The target was a phage tail assembly protein from Enterobacteriaceae.

Target sequence: MTYPAEVKVITLYTAIKDQQGNELTCLSMREPKVFDRLKFSYLTCSEDEKDLIMIADLCGQDVDVLKGLTIADYKQLEDQFVVFMVPPQKRAALLKKMGYQKEKSSGQ

Starting nanobody binder, numbered sequentially along its chain: QVQLVESGGGLVQPGGSLRLSCAASGFNINRHLMYWVRQPPGKGLEWVSGIIVKSNITIYADSVEGRFTIIRDNDKKMVYLQMTSLKTEDTAVYYCAKGFYDPDDSPSGYEGQGTQVTVSS

Predicted complex (target, then binder):
């Protein structure tokens, strides 16, 4: 069985502004591929800075836009980046263990 | 330079136990997804288990869940795979690997020779 590359929408706790001043309440992260790893392989900056640059690219945003995120929202992006590294059939279970997919409550 | 060195494999009987070790150097293992893959004889690579960045959240392939435990020791820079209730189907070369993003890794993310586990009567 095969799985198509995924795009995940992440709802922000705190809205930010993009480069044009438009409000962003969510970000869409595409699943990284080997090409994405190679695209940034030449960078000599810190690991944290490399992660930020790659995550921004996966979200189709400038790095400076992501610098406006709260730590809690950036953690959501980091967690989703990690989720993309496990087999697709295990991603829902991992998200639940990370606290992102709560059991549905009655009537909510 | 990133290095991952696997050890602890061997020959065991079905139902036995082994603990594989992965010695990591050249990076901070706490900042990366660390995982095990295996290659059974004549087959492709199969994902086995992972342990998530900055936490003890673990996840397992269905075929090993309940029998294998992945452990990270940040102080010793080690990742372990504790295997119990071993089956002949677990026979493979086992590799540890670090997560997707690392400019110093090979494209596959595997740098070591792996460690052979053979489960046979």
């Amino acid at each position: 069985m095969t799985y198509p590359a995924e795009v995940k929408v992440i709802t922000l706790y705190t809205a930010i502004k993009d480069q044009q001043g438009n409000e962003l309440t969510c970000l869409s992260m595409r699943e990284p591929k080997v090409f994405d790893r190679l695209k940034f392989s030449y960078l000599t900056c810190s690991e944290d800075e490399k992660d930020l640059i790659m995550i921004a690219d996966l979200c189709g945003q400038d790095v400076d836009v992501l610098k406006g995120l709260t730590i809690a929202d950036y953690k959501q992006l980091e967690d989703q980046f990690v989720v993309f590294m496990v087999p697709p059939q295990k991603r829902a279970a991992l998200l639940k263990k990370m606290g992102y997919q709560k059991e549905k409550s009655s009537g909510q | 330079q990133v290095q991952l060195v696997e050890s602890g494999g061997g020959l065991v009987q079905p139902g036995g136990s082994l603990r594989l070790s992965c010695a990591a150097s050249g990076f901070n293992i706490n900042r990366h997804l660390m995982y095990w893959v295996r290659q059974p004889p004549g087959k492709g690579l199969e994902w086995v288990s992972g342990i998530i960045v900055k936490s003890n959240i673990t996840i397992y392939a269905d075929s090993v869940e309940g029998r294998f435990t992945i452990i990270r020791d940040n102080d010793k820079k080690m990742v372990y795979l504790q295997m119990t209730s071993l089956k002949t189907e677990d026979t493979a070369v086992y590799y540890c690997a670090k997560g997707f993003y690392d400019p110093d890794d090979s494209p596959s993310g595997y740098e070591g020779q792996g460690t052979q586990v053979t489960v046979s009567s």

All structures and effects on binding described here were computational predictions, not measurements.

## Trial 1: Arg31 and Pro107

The binder mutations were Arg31 to Tyr and Pro107 to Thr. Arg31 had formed salt bridges with target Glu47, Asp48 and Asp51, and the Pro107 backbone had hydrogen-bonded to target Arg37. The prediction was a large loss in affinity relative to the start. No reliable pose emerged, but removing a positive charge from an acidic patch was a plausible cause.

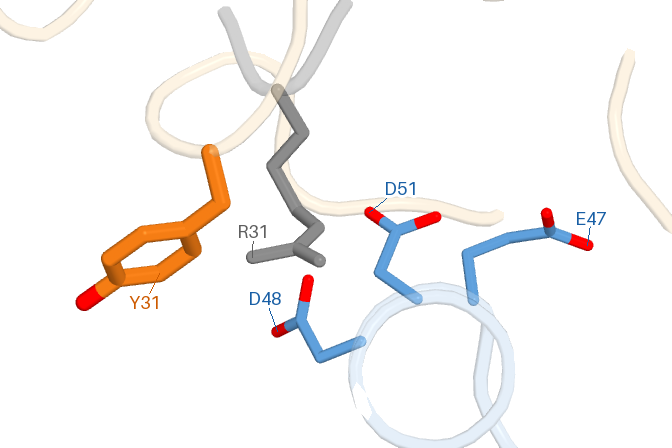
Arg31 to Tyr, old side chain gray and new orange, with target Glu47, Asp48 and Asp51 in blue. Throughout, dashed lines are the polar contacts of just the one model drawn; some don't hold up in repeat predictions, and the text doesn't count them.

## Trial 2: Thr58 and Pro107

The starting binder next received Thr58 to Trp and Pro107 to Thr, where its backbone had hydrogen-bonded to target Lys97 and Arg37, respectively. The pair was predicted to be unfavorable for binding. The pose was uncertain, leaving the loss unexplained, although its smaller size hinted that Tyr31 had contributed in trial 1.

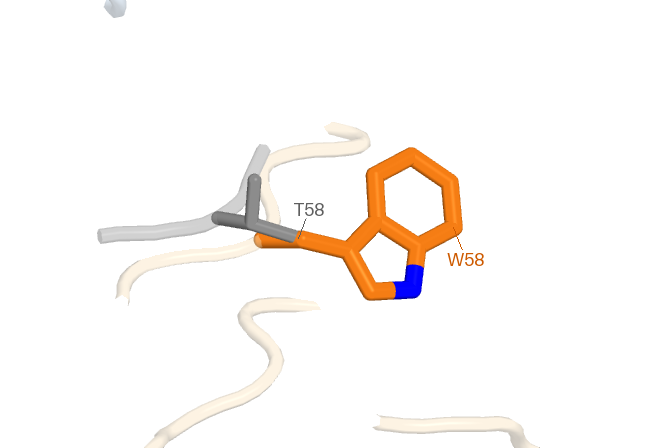
Thr58 to Trp, with no target residue near enough to draw.

## Trial 3: Ile57 and Tyr101

Binder Ile57 to Val accompanied Tyr101 to Glu. Ile57 had rested against target Lys97 and Met98, and Tyr101 against target Asp51, Met54 and Phe81. In predicted binding, the variant ranked far below the running best. It could not be placed reliably; perhaps a carboxylate near target Asp51 was a poor substitute for a ring.

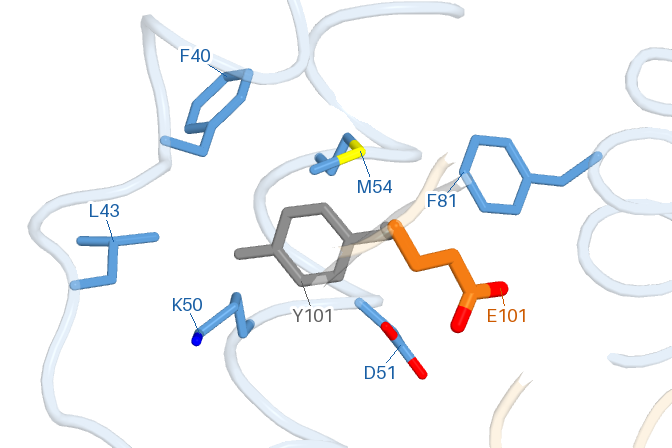
Tyr101 to Glu, with target residues including Asp51, Met54 and Phe81.

## Trial 4: Ile59 and Gly109

Binder Ile59 to Arg was paired with Gly109 to Tyr. Ile59 had contacted target Lys90, Ala93 and Leu94, while Gly109 had grazed target Arg37. The variant was expected to bind much less readily. Its contacts were unresolved, but arginine may have been repelled by the target's lysines, or tyrosine may have lacked room.

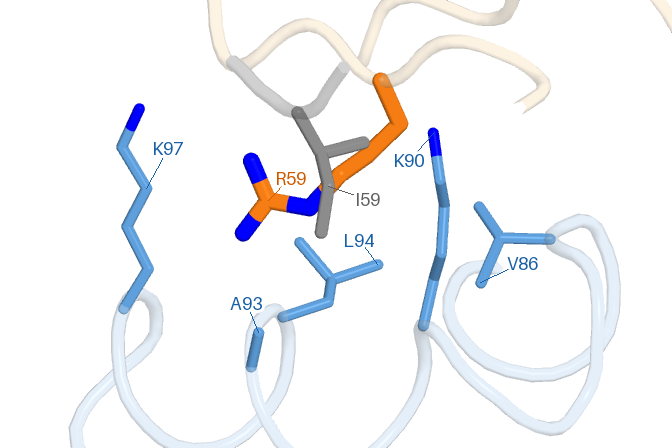
Ile59 to Arg, with target residues including Lys90, Leu94 and Lys97.

## Trial 5: Ile59 and Phe100

Binder Ile59 to Gly came with Phe100 to Tyr. Ile59 had lain beside target Leu94, and Phe100 among target Pro32, Arg37, Phe81 and Met85. Modelling indicated a large drop in affinity. No dependable pose was found. Glycine presumably gave up packing, and the added hydroxyl may have suited its largely nonpolar surroundings poorly.

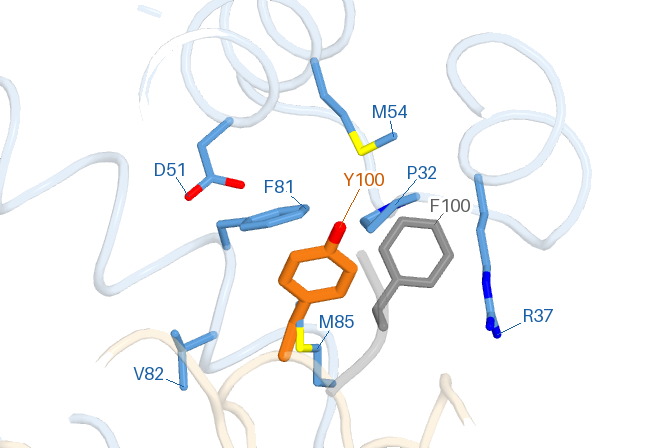
Phe100 to Tyr laid onto the earlier pose, with target residues including Pro32, Arg37, Phe81 and Met85.

## Trial 6: Ser55 and Asp102

Ser55 to Arg and Asp102 to Asn changed two binder residues without steady target contacts. The pair was computed to be favorable for binding and entered the running best. Arg55 formed a salt bridge with target Asp79, despite the like charge of target Lys75 nearby, while Asn102 brushed target Val34. Binder Leu33 and Trp47 gained packing against target Val86 and Lys90, respectively. The bridge was a likely contributor, although neither mutation was tested alone.

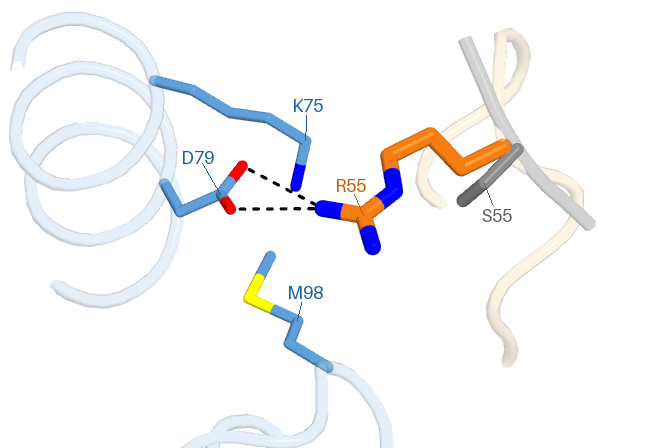
Ser55 to Arg, with target Lys75, Asp79 and Met98.

## Trial 7: Arg31 and Arg55

Binder Arg31 to Lys joined the reversion Arg55 to Ser. Arg31 had touched target Glu47 and bridged to Asp48 and Asp51; Arg55 had bridged to target Asp79. The variant was predicted to rank below the running best as a binder. Lys31 kept only the Asp48 bridge, and Ser55 made no lasting contact. The lost bridges apparently outweighed packing gained by binder Val53 and Ile59.

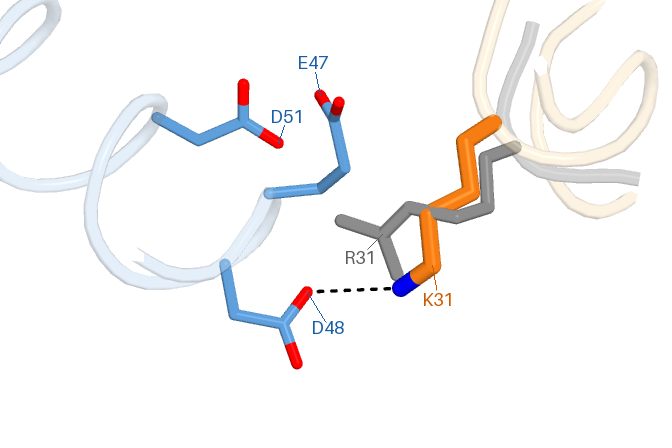
Arg31 to Lys, with target Glu47, Asp48 and Asp51.

## Trial 8: Arg55 and Ile57

Binder Arg55 to Phe and Ile57 to Asp replaced, respectively, the partner of target Asp79 and a neighbor of target Lys97 and Met98. The modelled variant bound far less readily. Its placement was unclear, but phenylalanine could not form a salt bridge, and aspartate probably fitted poorly against methionine.

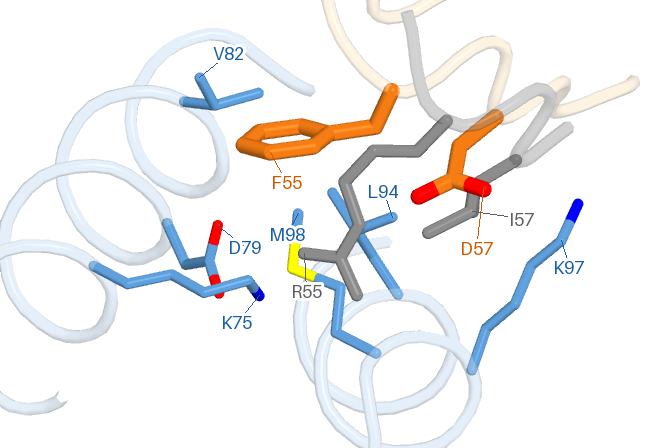
Arg55 to Phe and Ile57 to Asp, with target residues including Asp79, Lys97 and Met98.

## Trial 9: Ile52 and Ser106

Binder Ile52 to Val was combined with Ser106 to Asp. In the running best, Ile52 had touched target Val82 and Leu94, while Ser106 had no steady partner. The prediction was a gain in affinity, and both mutations were carried forward. Val52 kept those contacts and added target Met98, which binder Arg55 also reached through packing and a hydrogen bond to its backbone. Asp106 remained unengaged. The smaller valine may have let the surfaces settle closer, though its effect was not isolated.

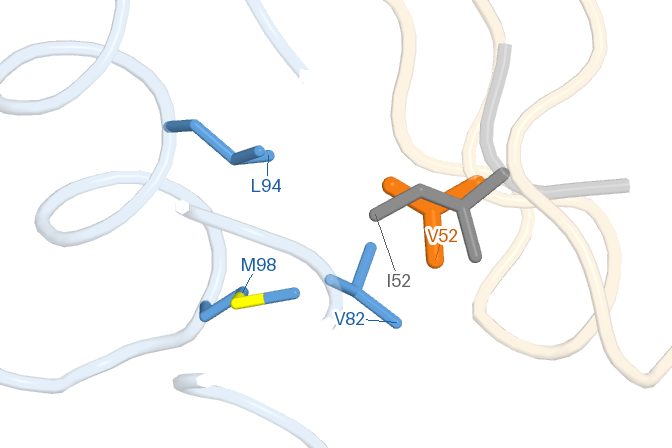
Ile52 to Val, with target Val82, Leu94 and Met98.

## Trial 10: Arg31 and Arg55

Binder Arg31 to Tyr and Arg55 to Tyr replaced the arginines that had paired with target Asp48, Asp51 and Asp79. The change was predicted to be strongly unfavorable for binding. No trustworthy pose resulted, plausibly because neutral rings could not complement either acidic site.

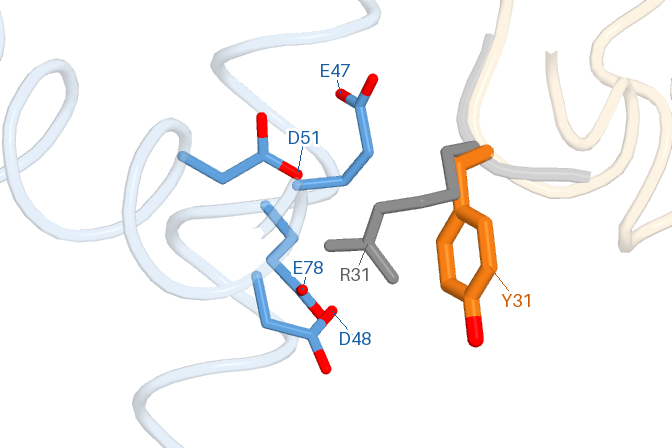
Arg31 to Tyr laid onto the earlier pose, with target Glu47, Asp48, Asp51 and Glu78.

## Trial 11: Phe27 and Lys54

The binder received Phe27 to Ser and Lys54 to Asp. Phe27 had made no steady target contact, and Lys54 had only skimmed target Glu78. In computed binding, the variant ranked far above the running best and replaced it.

Asp54 formed a salt bridge with target Lys75, although close to the like charge of target Asp79; Ser27 found no partner. Binder His32 gained a hydrogen bond to target Asp51 and packing against target Val82, while a few contacts lapsed, including the hydrogen bond from binder Arg55. Asp54 and Arg55 plausibly complemented the target's Lys75 and Asp79 as a pair, but an indirect contribution from Ser27 remained possible.

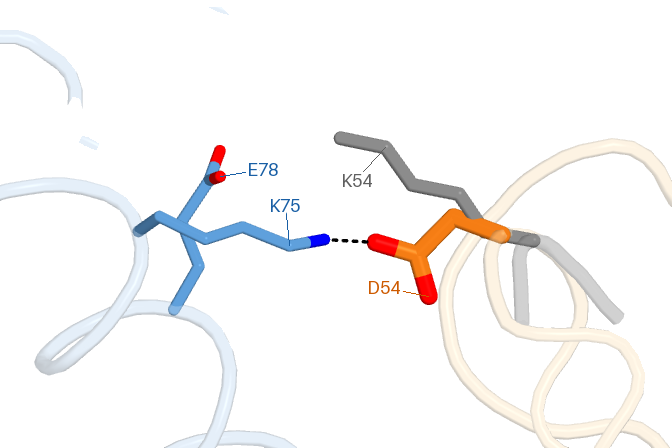
Lys54 to Asp, with target Lys75 and Glu78.

## Trial 12: His32 and Ile59

Binder His32 to Tyr accompanied Ile59 to Asp. His32 had engaged target Asp51, Val82 and Met85, and Ile59 target Lys90 and Leu94. The variant was expected to bind much less readily. With no settled pose, the possible causes included crowding by tyrosine and a charge placed against leucine.

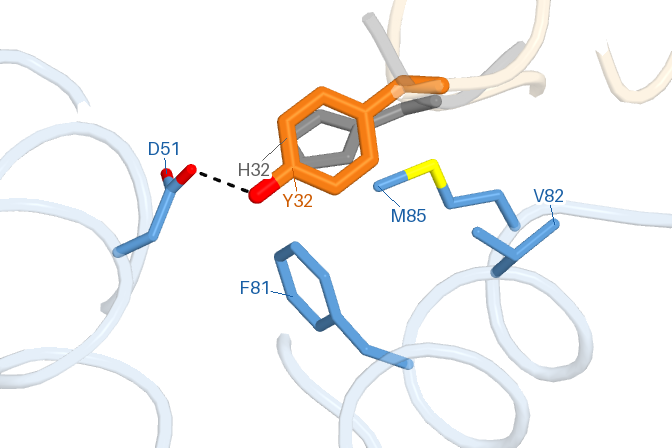
His32 to Tyr, with target Asp51, Phe81, Val82 and Met85.

## Trial 13: Arg31 and Phe100

Binder Arg31 to Lys came with Phe100 to Gly. Arg31 had held target Glu47, Asp48 and Asp51, and Phe100 had nestled among target Pro32, Arg37, Phe81, Phe84 and Met85. The calculation pointed to a large loss in affinity. Lys31 kept both aspartate bridges but lost Glu47, Gly100 made only glancing contacts, and binder His32 lost target Met85. Emptying the pocket probably mattered, though lysine may have added to the cost.

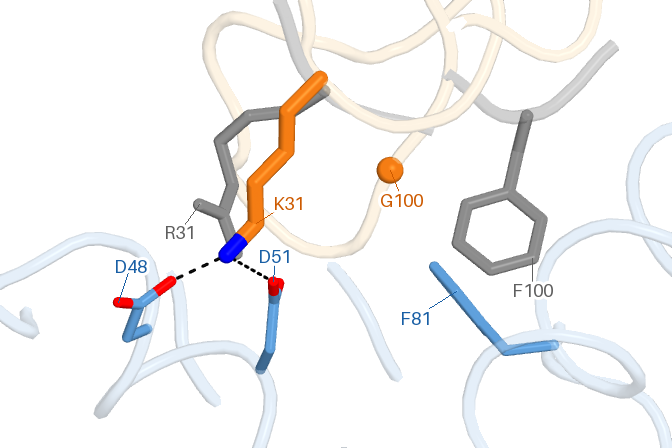
Phe100 to Gly and Arg31 to Lys, the old binder laid onto the new pose, with target Asp48, Asp51 and Phe81.

## Trial 14: Leu33 and Tyr101

Binder Leu33 to Asp was paired with Tyr101 to Thr. Leu33 had touched target Met85 and Val86; Tyr101 by then lay against target Pro87 and shared a backbone hydrogen bond with Met85. The pair was modelled as highly unfavorable for binding. The pose was indeterminate, but burying a charge and losing a ring were both plausible penalties.

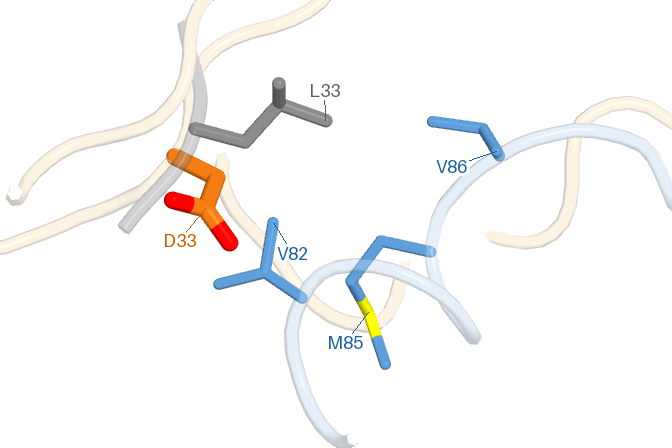
Leu33 to Asp, with target Val82, Met85 and Val86.

## Trial 15: Arg31 and Ile59

Binder Arg31 to Phe and Ile59 to Asp altered residues that had met, respectively, the target's acidic patch and its Lys90 and Leu94. Predicted binding fell far below that of the running best. No contacts could be assigned, but the result was consistent with losing both salt bridges and nonpolar packing.

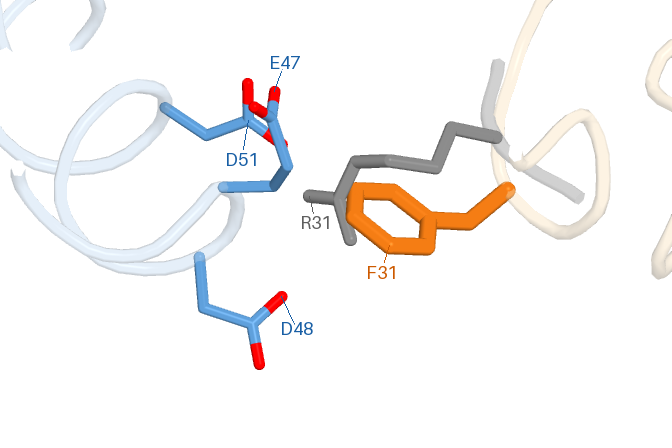
Arg31 to Phe laid onto the earlier pose, with target Glu47, Asp48 and Asp51.

## Trial 16: Phe100 and Tyr101

Binder Phe100 to Glu and Tyr101 to Met replaced the rings beside target Phe81 and Pro87, respectively. The variant was predicted to bind far less readily. The pose shifted: Glu100 made only a backbone hydrogen bond to target Arg37, and Met101 settled against target Met54, Phe81 and Met85. New contacts from binder Asn102 and Pro107 apparently could not offset the lost aromatic packing.

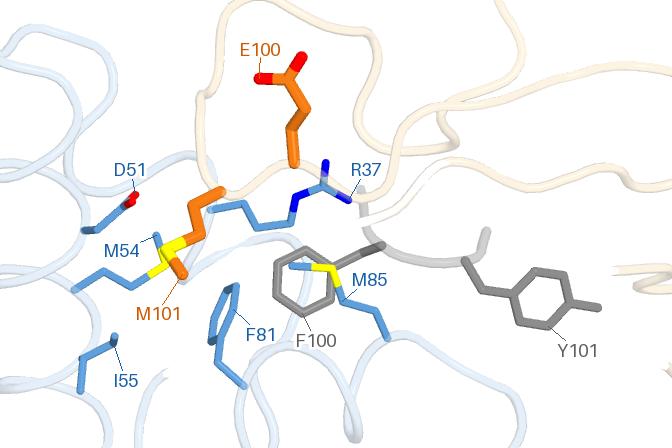
Phe100 to Glu and Tyr101 to Met, the old binder laid onto the new pose, with target residues including Arg37, Met54, Phe81 and Met85.

## The resulting design

The best design came from trial 11, with a confidently modelled interface and predicted binding far better than at the start. It carried Phe27 to Ser, Ile52 to Val, Lys54 to Asp, Ser55 to Arg, Asp102 to Asn and Ser106 to Asp.

Final sequence: QVQLVESGGGLVQPGGSLRLSCAASGSNINRHLMYWVRQPPGKGLEWVSGIVVDRNITIYADSVEGRFTIIRDNDKKMVYLQMTSLKTEDTAVYYCAKGFYNPDDDPSGYEGQGTQVTVSS

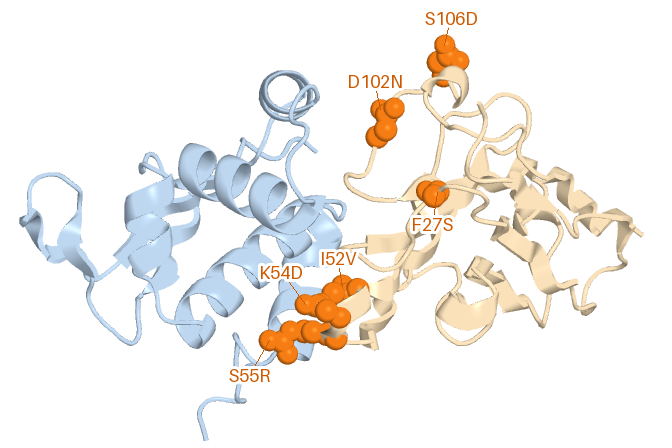
The final complex, target pale blue and binder pale orange, with side chains that differ from the start as orange spheres.

Because mutations came in pairs, individual preferences remained inferences. The predictions favored matched charges: binder Arg31 against target Glu47, Asp48 and Asp51, with binder His32 hydrogen-bonding alongside, and binder Asp54 and Arg55 opposite target Lys75 and Asp79.

They also favored nonpolar packing: binder Phe100 in the pocket around target Phe81 and Met85, aromatic Tyr101 next to it, and aliphatic side chains at binder positions 33, 52, 57 and 59 along the target surface from Val82 to Met98. They disfavored variants that replaced Arg31, even with lysine, replaced either ring at positions 100 and 101, or put a charge at position 33, 57 or 59.